Interviewer: The site's most striking feature is a tryptophan beside the cysteines of a thioredoxin motif. The target is a thioredoxin domain-containing protein from Hymenolepididae, and the binder is a nanobody. Here are the two starting sequences, with residues counted straight along each chain.

Target: MSVMLLRKVISLASRVPASAPQNAISFSVANFAKRTGIVHVQNYKEFKEICIDNEAPVIADFFASWCKPCAELSRRFDFLMEKYEDKVCLAKVDIDKVDEIISEYEILATPTVIAIKNGKEVSRFTGLKESEVIEKFIKEHTN
Starting nanobody: QVQLVESGGGLVQPGRSLRLSCAASGYNFSILAMAWYRQAPGKQRELVASILGRSITNYADSVKGRFTISRDNGKNTVYLQMNSLKPEDTAVYYCNVWGSDYWGQGTQVTVSS

In silico complex, binder last:
């Protein structure tokens, strides 16, 4: 059995619910102690695994499907993350699917973007920003 | 800080309609939840209607079927359409951001002949 197959089996058996993680992202980043790249969070259990228990720095983008500026922010993030995929996790969190975080993080508006390091919020912004501001935020929280 | 401005109040006869608006400051975000409250003279402020996200609404029993809360997804504006107004609807109407101390200044609605 190859090392890659063994790691995938262990990760799926010990950390993942019956359904596979929604992300179509490479298995090389799934459910290990350090997860980077873009991840779509589907529920609160995944939120804890991806955003809280992650050794990598996390930028959580809290959005709603009905939020027009959220769609544009997500598009800007997708473009910018080409340079940072190996260094930071961008977690896209639909507040309608993960409603527990609304009170936990006091989300009053979307989009709200929160930098999380070692399971703790270290910075945030609310609302659509210019790409230069977004990239500065990514860079400040990549190390 | 979120700033809220209510408008659309006024004096109307029973049975008529009014539409209240609540505009939140800022254009690069969408407020998650908003509510309308009202306060009649000598009474406590009471919830009238609330909207969470796009379309999850709740109403006080006294206004169900007559009032409709809605929002403009592009403008951070929430509306209260008030049909079949009764003298008992006379109050100052306030909007509020869910779970916060952010309130508007209020708009007076008076229903009398």
């Amino acid at each position: 059995m190859s090392v890659m197959l063994l790691r995938k089996v262990i990760s799926l058996a010990s950390r993942v619910p019956a359904s596979a993680p929604q992300n179509a992202i490479s298995f090389s980043v799934a459910n290990f102690a350090k997860r980077t790249g873009i991840v779509h969070v589907q529920n609160y259990k995944e939120f804890k695994e991806i955003c809280i228990d992650n050794e990598a720095p996390v930028i959580a983008d809290f959005f709603a499907s009905w939020c027009k500026p959220c769609a544009e922010l997500s598009r800007r993030f997708d473009f910018l993350m080409e340079k940072y995929e190996d260094k930071v996790c961008l977690a896209k969190v639909d507040i309608d699917k993960v409603d527990e975080i609304i009170s936990e993080y006091e989300i009053l508006a979307t989009p709200t973007v929160i930098a999380i390091k070692n399971g703790k919020e270290v910075s945030r912004f609310t609302g659509l920003k210019e790409s230069e501001v977004i990239e500065k935020f990514i860079k400040e929280h990549t190390n | 800080q979120v700033q809220l401005v209510e408008s659309g109040g006024g004096l109307v006869q029973p049975g008529r309609s009014l539409r209240l608006s609540c505009a939140a400051s800022g254009y690069n975000f969408s407020i998650l939840a908003m509510a309308w409250y009202r306060q009649a003279p000598g009474k406590q402020r009471e919830l009238v209607a609330s909207i969470l996200g796009r379309s999850i609404t709740n109403y006080a029993d006294s206004v169900k079927g007559r009032f409709t809360i809605s929002r403009d997804n592009g403008k951070n504006t929430v509306y209260l359409q008030m049909n079949s107004l009764k003298p008992e609807d006379t109050a100052v109407y306030y909007c509020n951001v869910w779970g916060s101390d952010y309130w508007g200044q209020g708009t007076q609605v008076t229903v009398s002949s």

What does the nanobody meet there?

Designer: It meets W66 of the target, with C67 and P69 close by, a greasy patch around I95 and I102, and the loops at L108 to T110 and G127 to L128. The structures and the binding outcomes discussed here all come from computation; none has been measured. In the starting model, CDR1 does most of the work. The binder's S30 and L32 both lie against W66, and N28, S30 and L32 make backbone-to-backbone hydrogen bonds with L128, T110 and L108. F29 rests on A109, and R54 in CDR2 also reaches W66. This design is the first template.

Interviewer: Start with N28H+S30G, both in CDR1. Does this mutant raise binding?

Designer: It doesn't; predicted binding is lower, and the template stays. N28 touches L128 and S30 touches W66 and C67, each with its backbone bond, but the model offers no trustworthy arrangement for the mutant. Glycine has no side chain to lay against W66, which may contribute, though the pair can't be separated.

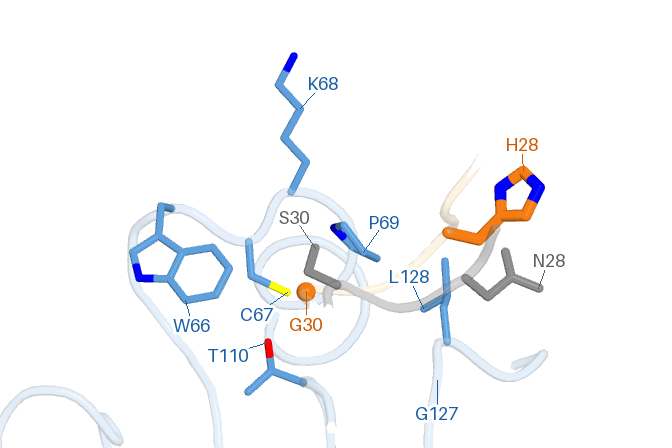
N28H and S30G near W66, C67, K68, P69, T110, G127 and L128, with the old side chains gray, the new ones orange and the target's residues blue. The close-ups each come from a single predicted structure, whose polar contacts are dashed; the text follows the consensus of the predictions, so the two can differ.

Interviewer: Next is I31V+L32Y. How does it change affinity for the target?

Designer: It probably lowers it, so the template is kept. L32 sits among W66, I95 and I102, while I31 only grazes W66, L108 and A109. No dependable pose emerges for the mutant. Tyrosine is bulkier than leucine and carries a polar hydroxyl, a plausible poor match for that greasy pocket, but I31V could share the blame.

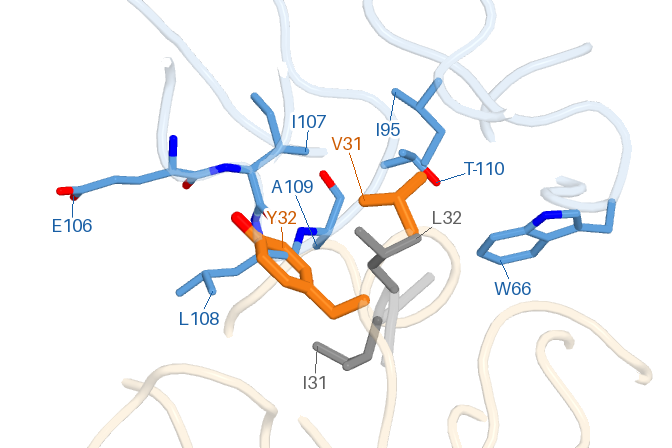
I31V and L32Y laid onto the earlier design's pose, with W66, I95, E106, I107, L108, A109 and T110.

Interviewer: F29I+G53N pairs a CDR1 mutation with one in CDR2. How should it be ranked against the template?

Designer: Far below it, by prediction, and the template stands. F29 lies on A109, and G53 has only a slight contact with W66. The mutant's placement is too uncertain to read new contacts from. Asparagine brings a polar side chain towards an aromatic one, which may not help, but nothing here shows which mutation does the damage.

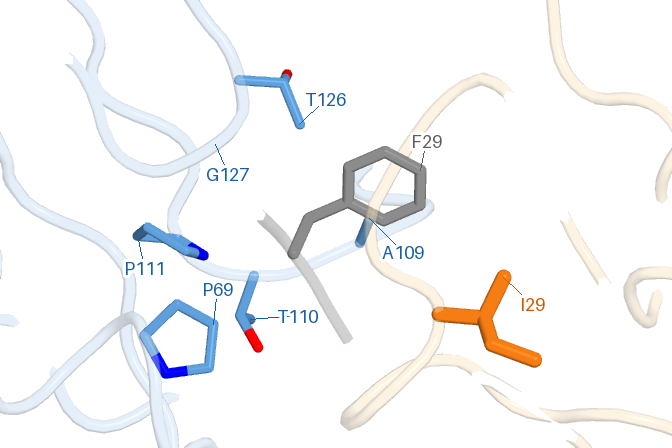
F29I laid onto the earlier design's pose, with P69, A109, T110, P111, T126 and G127.

Interviewer: I31L is a single mutation. Is it favourable or unfavourable for binding?

Designer: Unfavourable, and strongly so in the prediction; the template remains. I31 makes only light contact with W66, L108 and A109, yet the model loses its confidence in how the mutant binds. Leucine is as greasy as isoleucine and the same size, only branched differently, so side-chain shape may matter. The contacts themselves don't explain so large a drop.

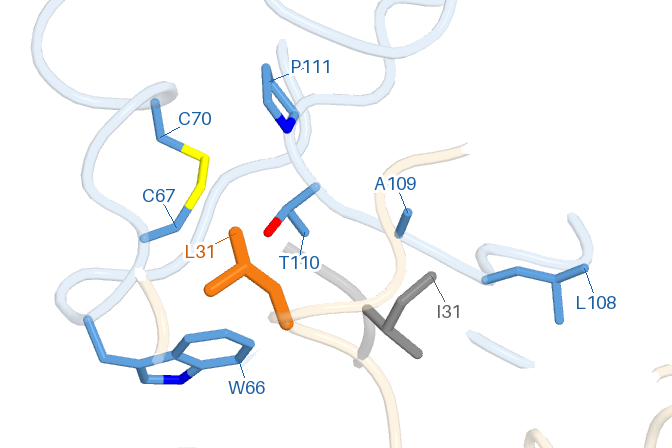
I31L laid onto the earlier design's pose, with W66, C67, C70, L108, A109, T110 and P111.

Interviewer: N28D+G53T puts an acid in CDR1 and a small polar residue in CDR2. Does it raise binding?

Designer: It doesn't; the model expects weaker binding, and the template carries on. N28 covers L128 and G53 sits at the edge of W66, but the mutant has no reliable pose to compare. A negative charge is probably a poor partner for greasy L128. That remains a suspicion, since G53T changes at the same time.

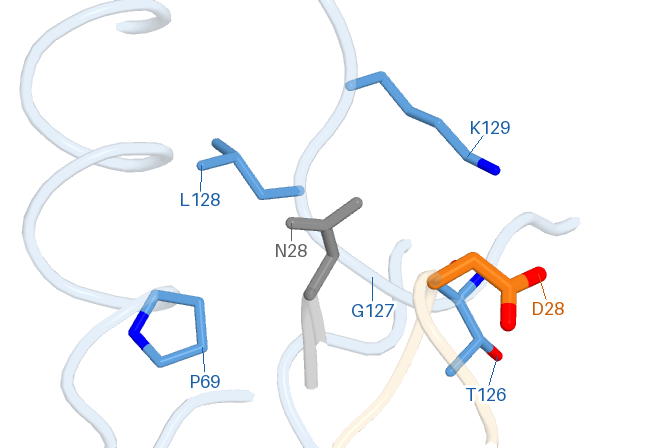
N28D laid onto the earlier design's pose, with P69, T126, G127, L128 and K129.

Interviewer: Position 28 again, now alone and with a large aromatic: N28W. How does it change affinity for the target?

Designer: It probably leaves it about unchanged, so the template isn't replaced. The backbone bond to L128 survives, although the side chain's packing there is no longer seen. Elsewhere, the binder's R54 gains a hydrogen bond to the target's S65. Perhaps that gain offsets the loss; either way, the extra bulk earns nothing in the prediction.

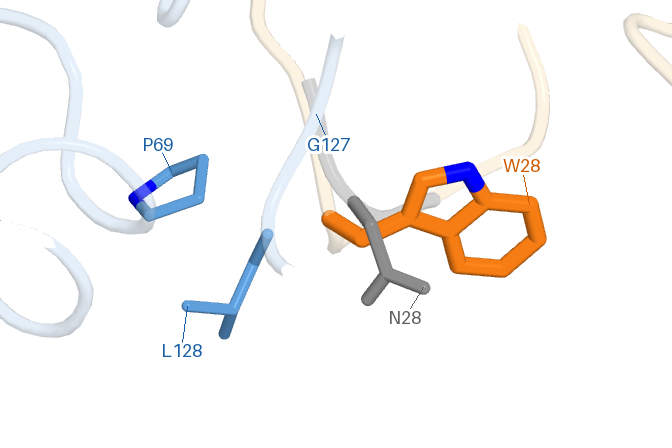
N28W beside P69, G127 and L128.

Interviewer: S30A+I31K trims one CDR1 side chain and puts a charge on its neighbour. Where does it rank against the template?

Designer: Far below, as modelled, and the template holds its place. S30 touches W66 and C67 and bonds through its backbone to T110; I31 brushes W66, L108 and A109. With both changed, the model can't commit to a binding arrangement. Lysine's positive charge probably sits badly among mostly greasy neighbours, but S30A isn't tested separately.

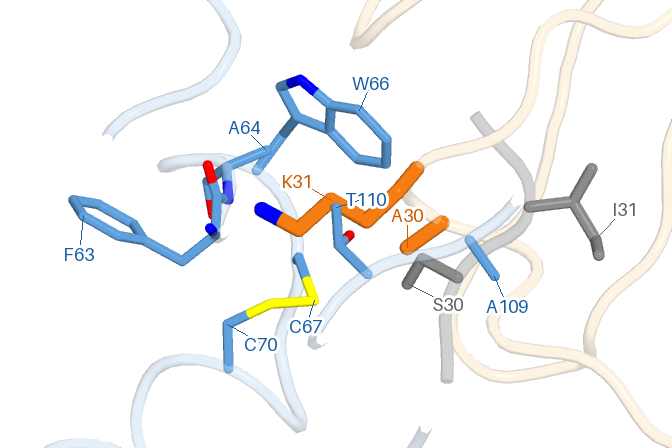
S30A and I31K laid onto the earlier design's pose, with F63, A64, W66, C67, C70, A109 and T110.

Interviewer: N28M+I31V keeps both side chains uncharged. Is it favourable or unfavourable?

Designer: Unfavourable, according to the prediction, and the template is unchanged. This time the pose is clear: M28 keeps both the packing and the backbone bond at L128, and V31 keeps the same light touches on W66, L108 and A109. Valine is slightly smaller than isoleucine, but the contacts give no reason for the decline.

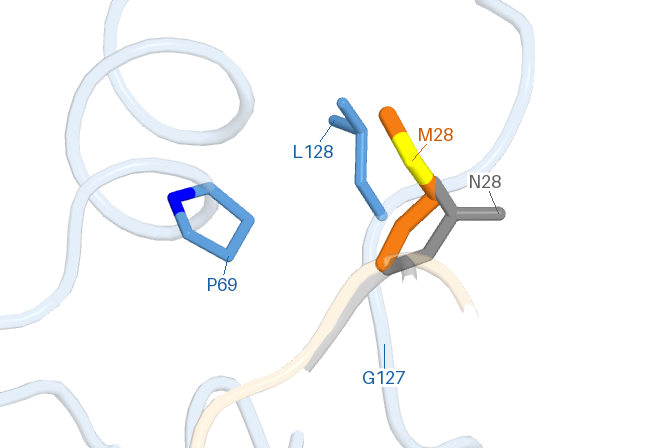
N28M beside P69, G127 and L128.

Interviewer: F29A removes an aromatic ring from CDR1. Does it raise binding?

Designer: It doesn't; predicted binding is roughly flat, and the template continues. F29 packs against A109, whereas A29 makes only faint contacts with P69, A109, T110, P111 and G127. The ring apparently contributes little here, perhaps because A109 offers it only a small surface.

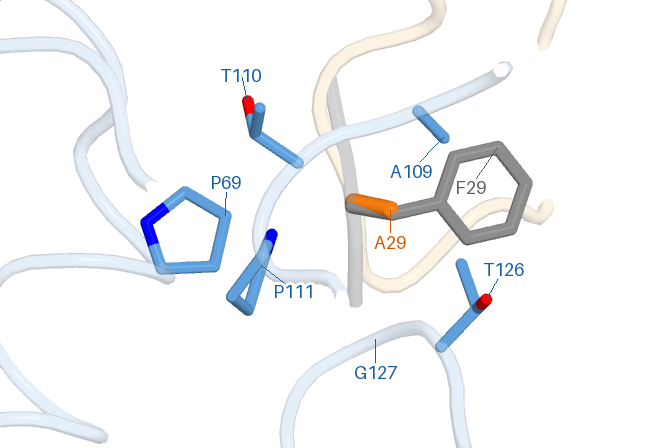
F29A beside P69, A109, T110, P111, T126 and G127.

Interviewer: S30G+I31T changes two adjacent CDR1 residues. What happens to affinity?

Designer: It probably falls a long way, and the template stays put. S30's contacts with W66 and C67, and I31's lighter ones around W66, L108 and A109, have no confident replacement in the mutant. Together the mutations remove side-chain bulk and greasy surface, a likely handicap beside W66. How much each contributes is unknown.

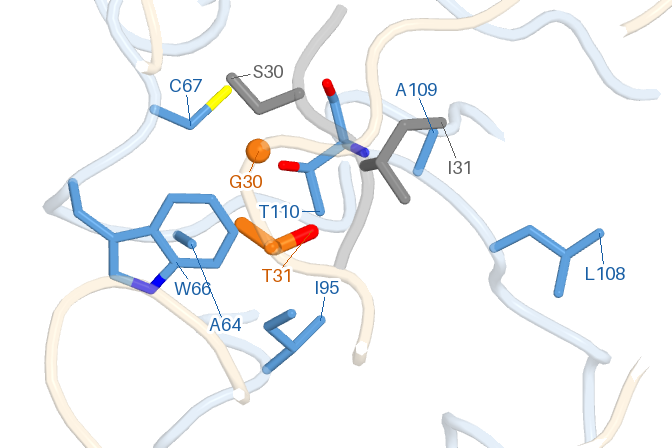
S30G and I31T laid onto the earlier design's pose, with A64, W66, C67, I95, L108, A109 and T110.

Interviewer: S30I, on its own, goes the other way in size. How does it rank?

Designer: Far above the template, by prediction, so it becomes the new template. S30 touches W66 and C67; I30 covers both and adds P69, while the backbone bond to T110 is kept. As a single mutation, it isolates the effect. The likely reason is that a larger, greasy side chain suits this surface better than a small polar one.

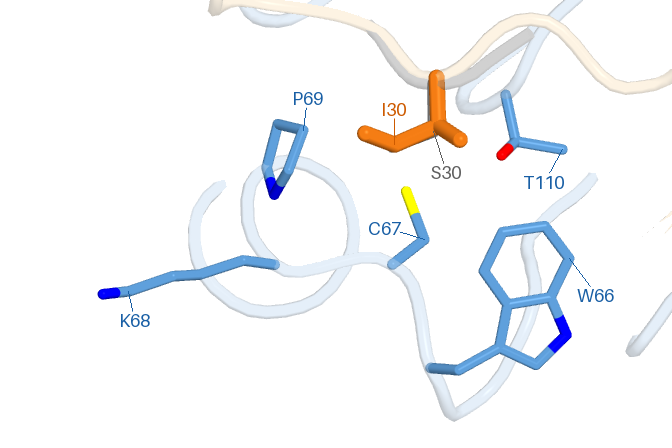
S30I beside W66, C67, K68, P69 and T110.

Interviewer: On the I30 template, L32V+G53L shortens a CDR1 side chain and adds one in CDR2. Favourable or unfavourable?

Designer: Favourable in the prediction, by a plain margin, and both mutations pass into the new template. V32 gives up L32's contacts with W66 and T110, but keeps I95, I102, I107, L108 and A109, plus the backbone bond to L108. G53 barely reached W66; L53 packs on W66, I95 and I102. The binder's R71, in the framework, now touches W66 too. The added greasy surface of L53 is a reasonable explanation, though the two mutations aren't separated.

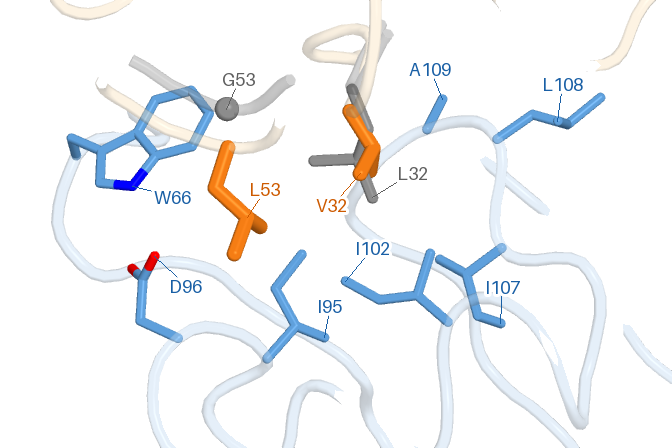
L32V and G53L beside W66, I95, D96, I102, I107, L108 and A109.

Interviewer: I30S+R54K puts serine back at 30 and swaps one positive residue for another at 54. Does it raise binding?

Designer: It doesn't; it lowers it sharply in the model, and the template stays. I30 covers W66, C67 and P69, and R54 also lies on W66. The mutant yields no convincing pose. Losing isoleucine's greasy surface fits the gain predicted for S30I, but R54K may add to the harm.

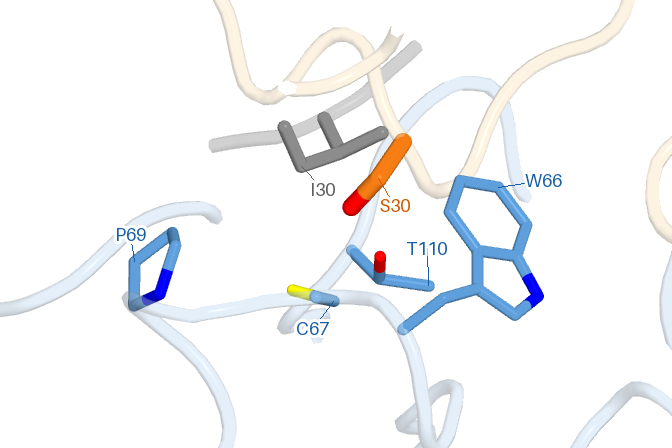
I30S laid onto the earlier design's pose, with W66, C67, P69 and T110.

Interviewer: I30V+L53F keeps both positions greasy. How does it change affinity?

Designer: It probably lowers it greatly, so the template is retained. V30 holds the same contacts as I30: W66, C67, P69 and the backbone bond to T110. F53 keeps I95 and I102 but loses W66 and meets D99 instead, and R71 also leaves W66. The weakened cover over W66 may matter, but valine's smaller size can't be excluded as a cause.

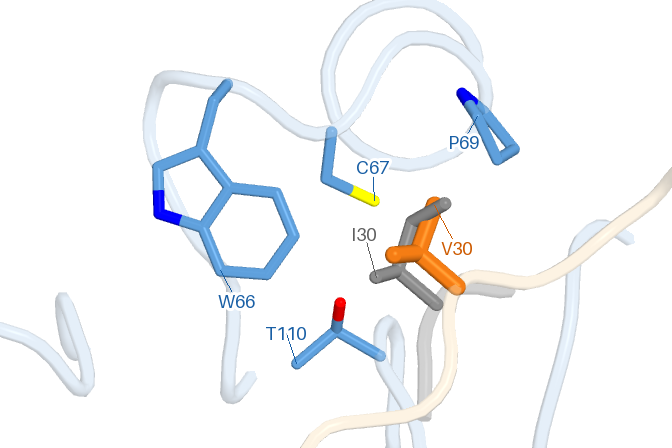
I30V beside W66, C67, P69 and T110, with the old binder laid onto the new pose.

Interviewer: L52W+L53F places two aromatics side by side in CDR2. Where does that mutant rank?

Designer: Below the template, as predicted, and nothing is carried forward. W52 packs on I102, which L52 only skims. F53 keeps W66, I95 and I102 and adds D96. Yet V32 loses I95, and both R54 and R71 lose W66. One inference is that the bulkier rings disturb neighbouring contacts worth more than those they add; which ring is responsible stays open.

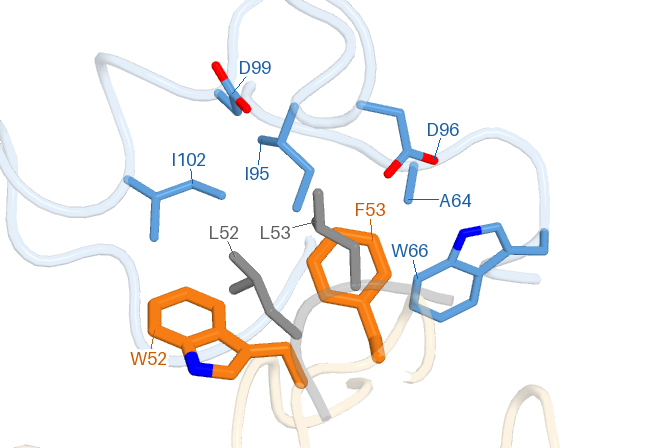
L52W and L53F beside A64, W66, I95, D96, D99 and I102.

Interviewer: Y27N+N28T returns to the start of CDR1. Is it favourable or unfavourable?

Designer: Favourable, with a plain predicted gain, and it becomes the template. N27 keeps the faint contact Y27 has with P69. N28 is held to L128 by its backbone bond alone; T28 keeps that bond and packs on G127 and L128. Threonine's methyl group may suit L128, but Y27N comes along with it, so the credit is shared.

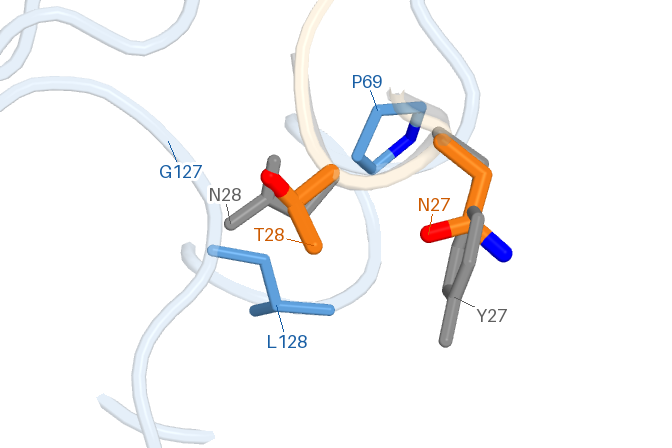
Y27N and N28T beside P69, G127 and L128, with the old binder laid onto the new pose.

Interviewer: Which design comes out on top overall?

Designer: That same mutant, which carries Y27N, N28T, S30I, L32V and G53L. It is predicted to bind far better than the starting nanobody, and its modelled interface is confident.

Best design: QVQLVESGGGLVQPGRSLRLSCAASGNTFIIVAMAWYRQAPGKQRELVASILLRSITNYADSVKGRFTISRDNGKNTVYLQMNSLKPEDTAVYYCNVWGSDYWGQGTQVTVSS

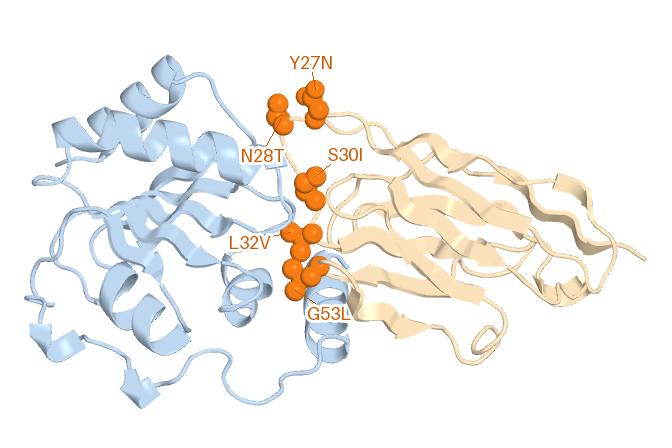
The whole final complex, with the target pale blue, the binder pale orange and the side chains that differ from the start shown as orange spheres.

Interviewer: So what does this target want from a binder?

Designer: The predictions favor a greasy CDR1 laid against W66 and the loops around it. Position 30 is the clearest case: isoleucine reaches W66, C67 and P69, and S30I gains a lot by itself. Mutants with glycine, alanine or serine there all do worse, though always alongside another mutation. Position 32 needs a compact greasy residue for I95, I102 and I107; valine sits in the best design, and tyrosine appears in a losing pair. The backbone bonds from 28, 30 and 32 to L128, T110 and L108 persist in the best model, so they look worth keeping.

In CDR2, leucine at 53 is favored for W66, I95 and I102. Phenylalanine there accompanies two losses, and asparagine and threonine one each, all in pairs. Arginine at 54 adds cover on W66, and its only replacement, lysine, is tested with I30S.

Position 31 is best left as isoleucine: leucine alone is costly, and valine, threonine and lysine all appear in losing pairs. Position 28 favors a small side chain such as threonine, with tryptophan neutral and aspartate doubtful. Position 29 is more forgiving, since alanine costs little. Above all, avoid stripping greasy surface away from W66, and be wary of putting charge or extra bulk around it.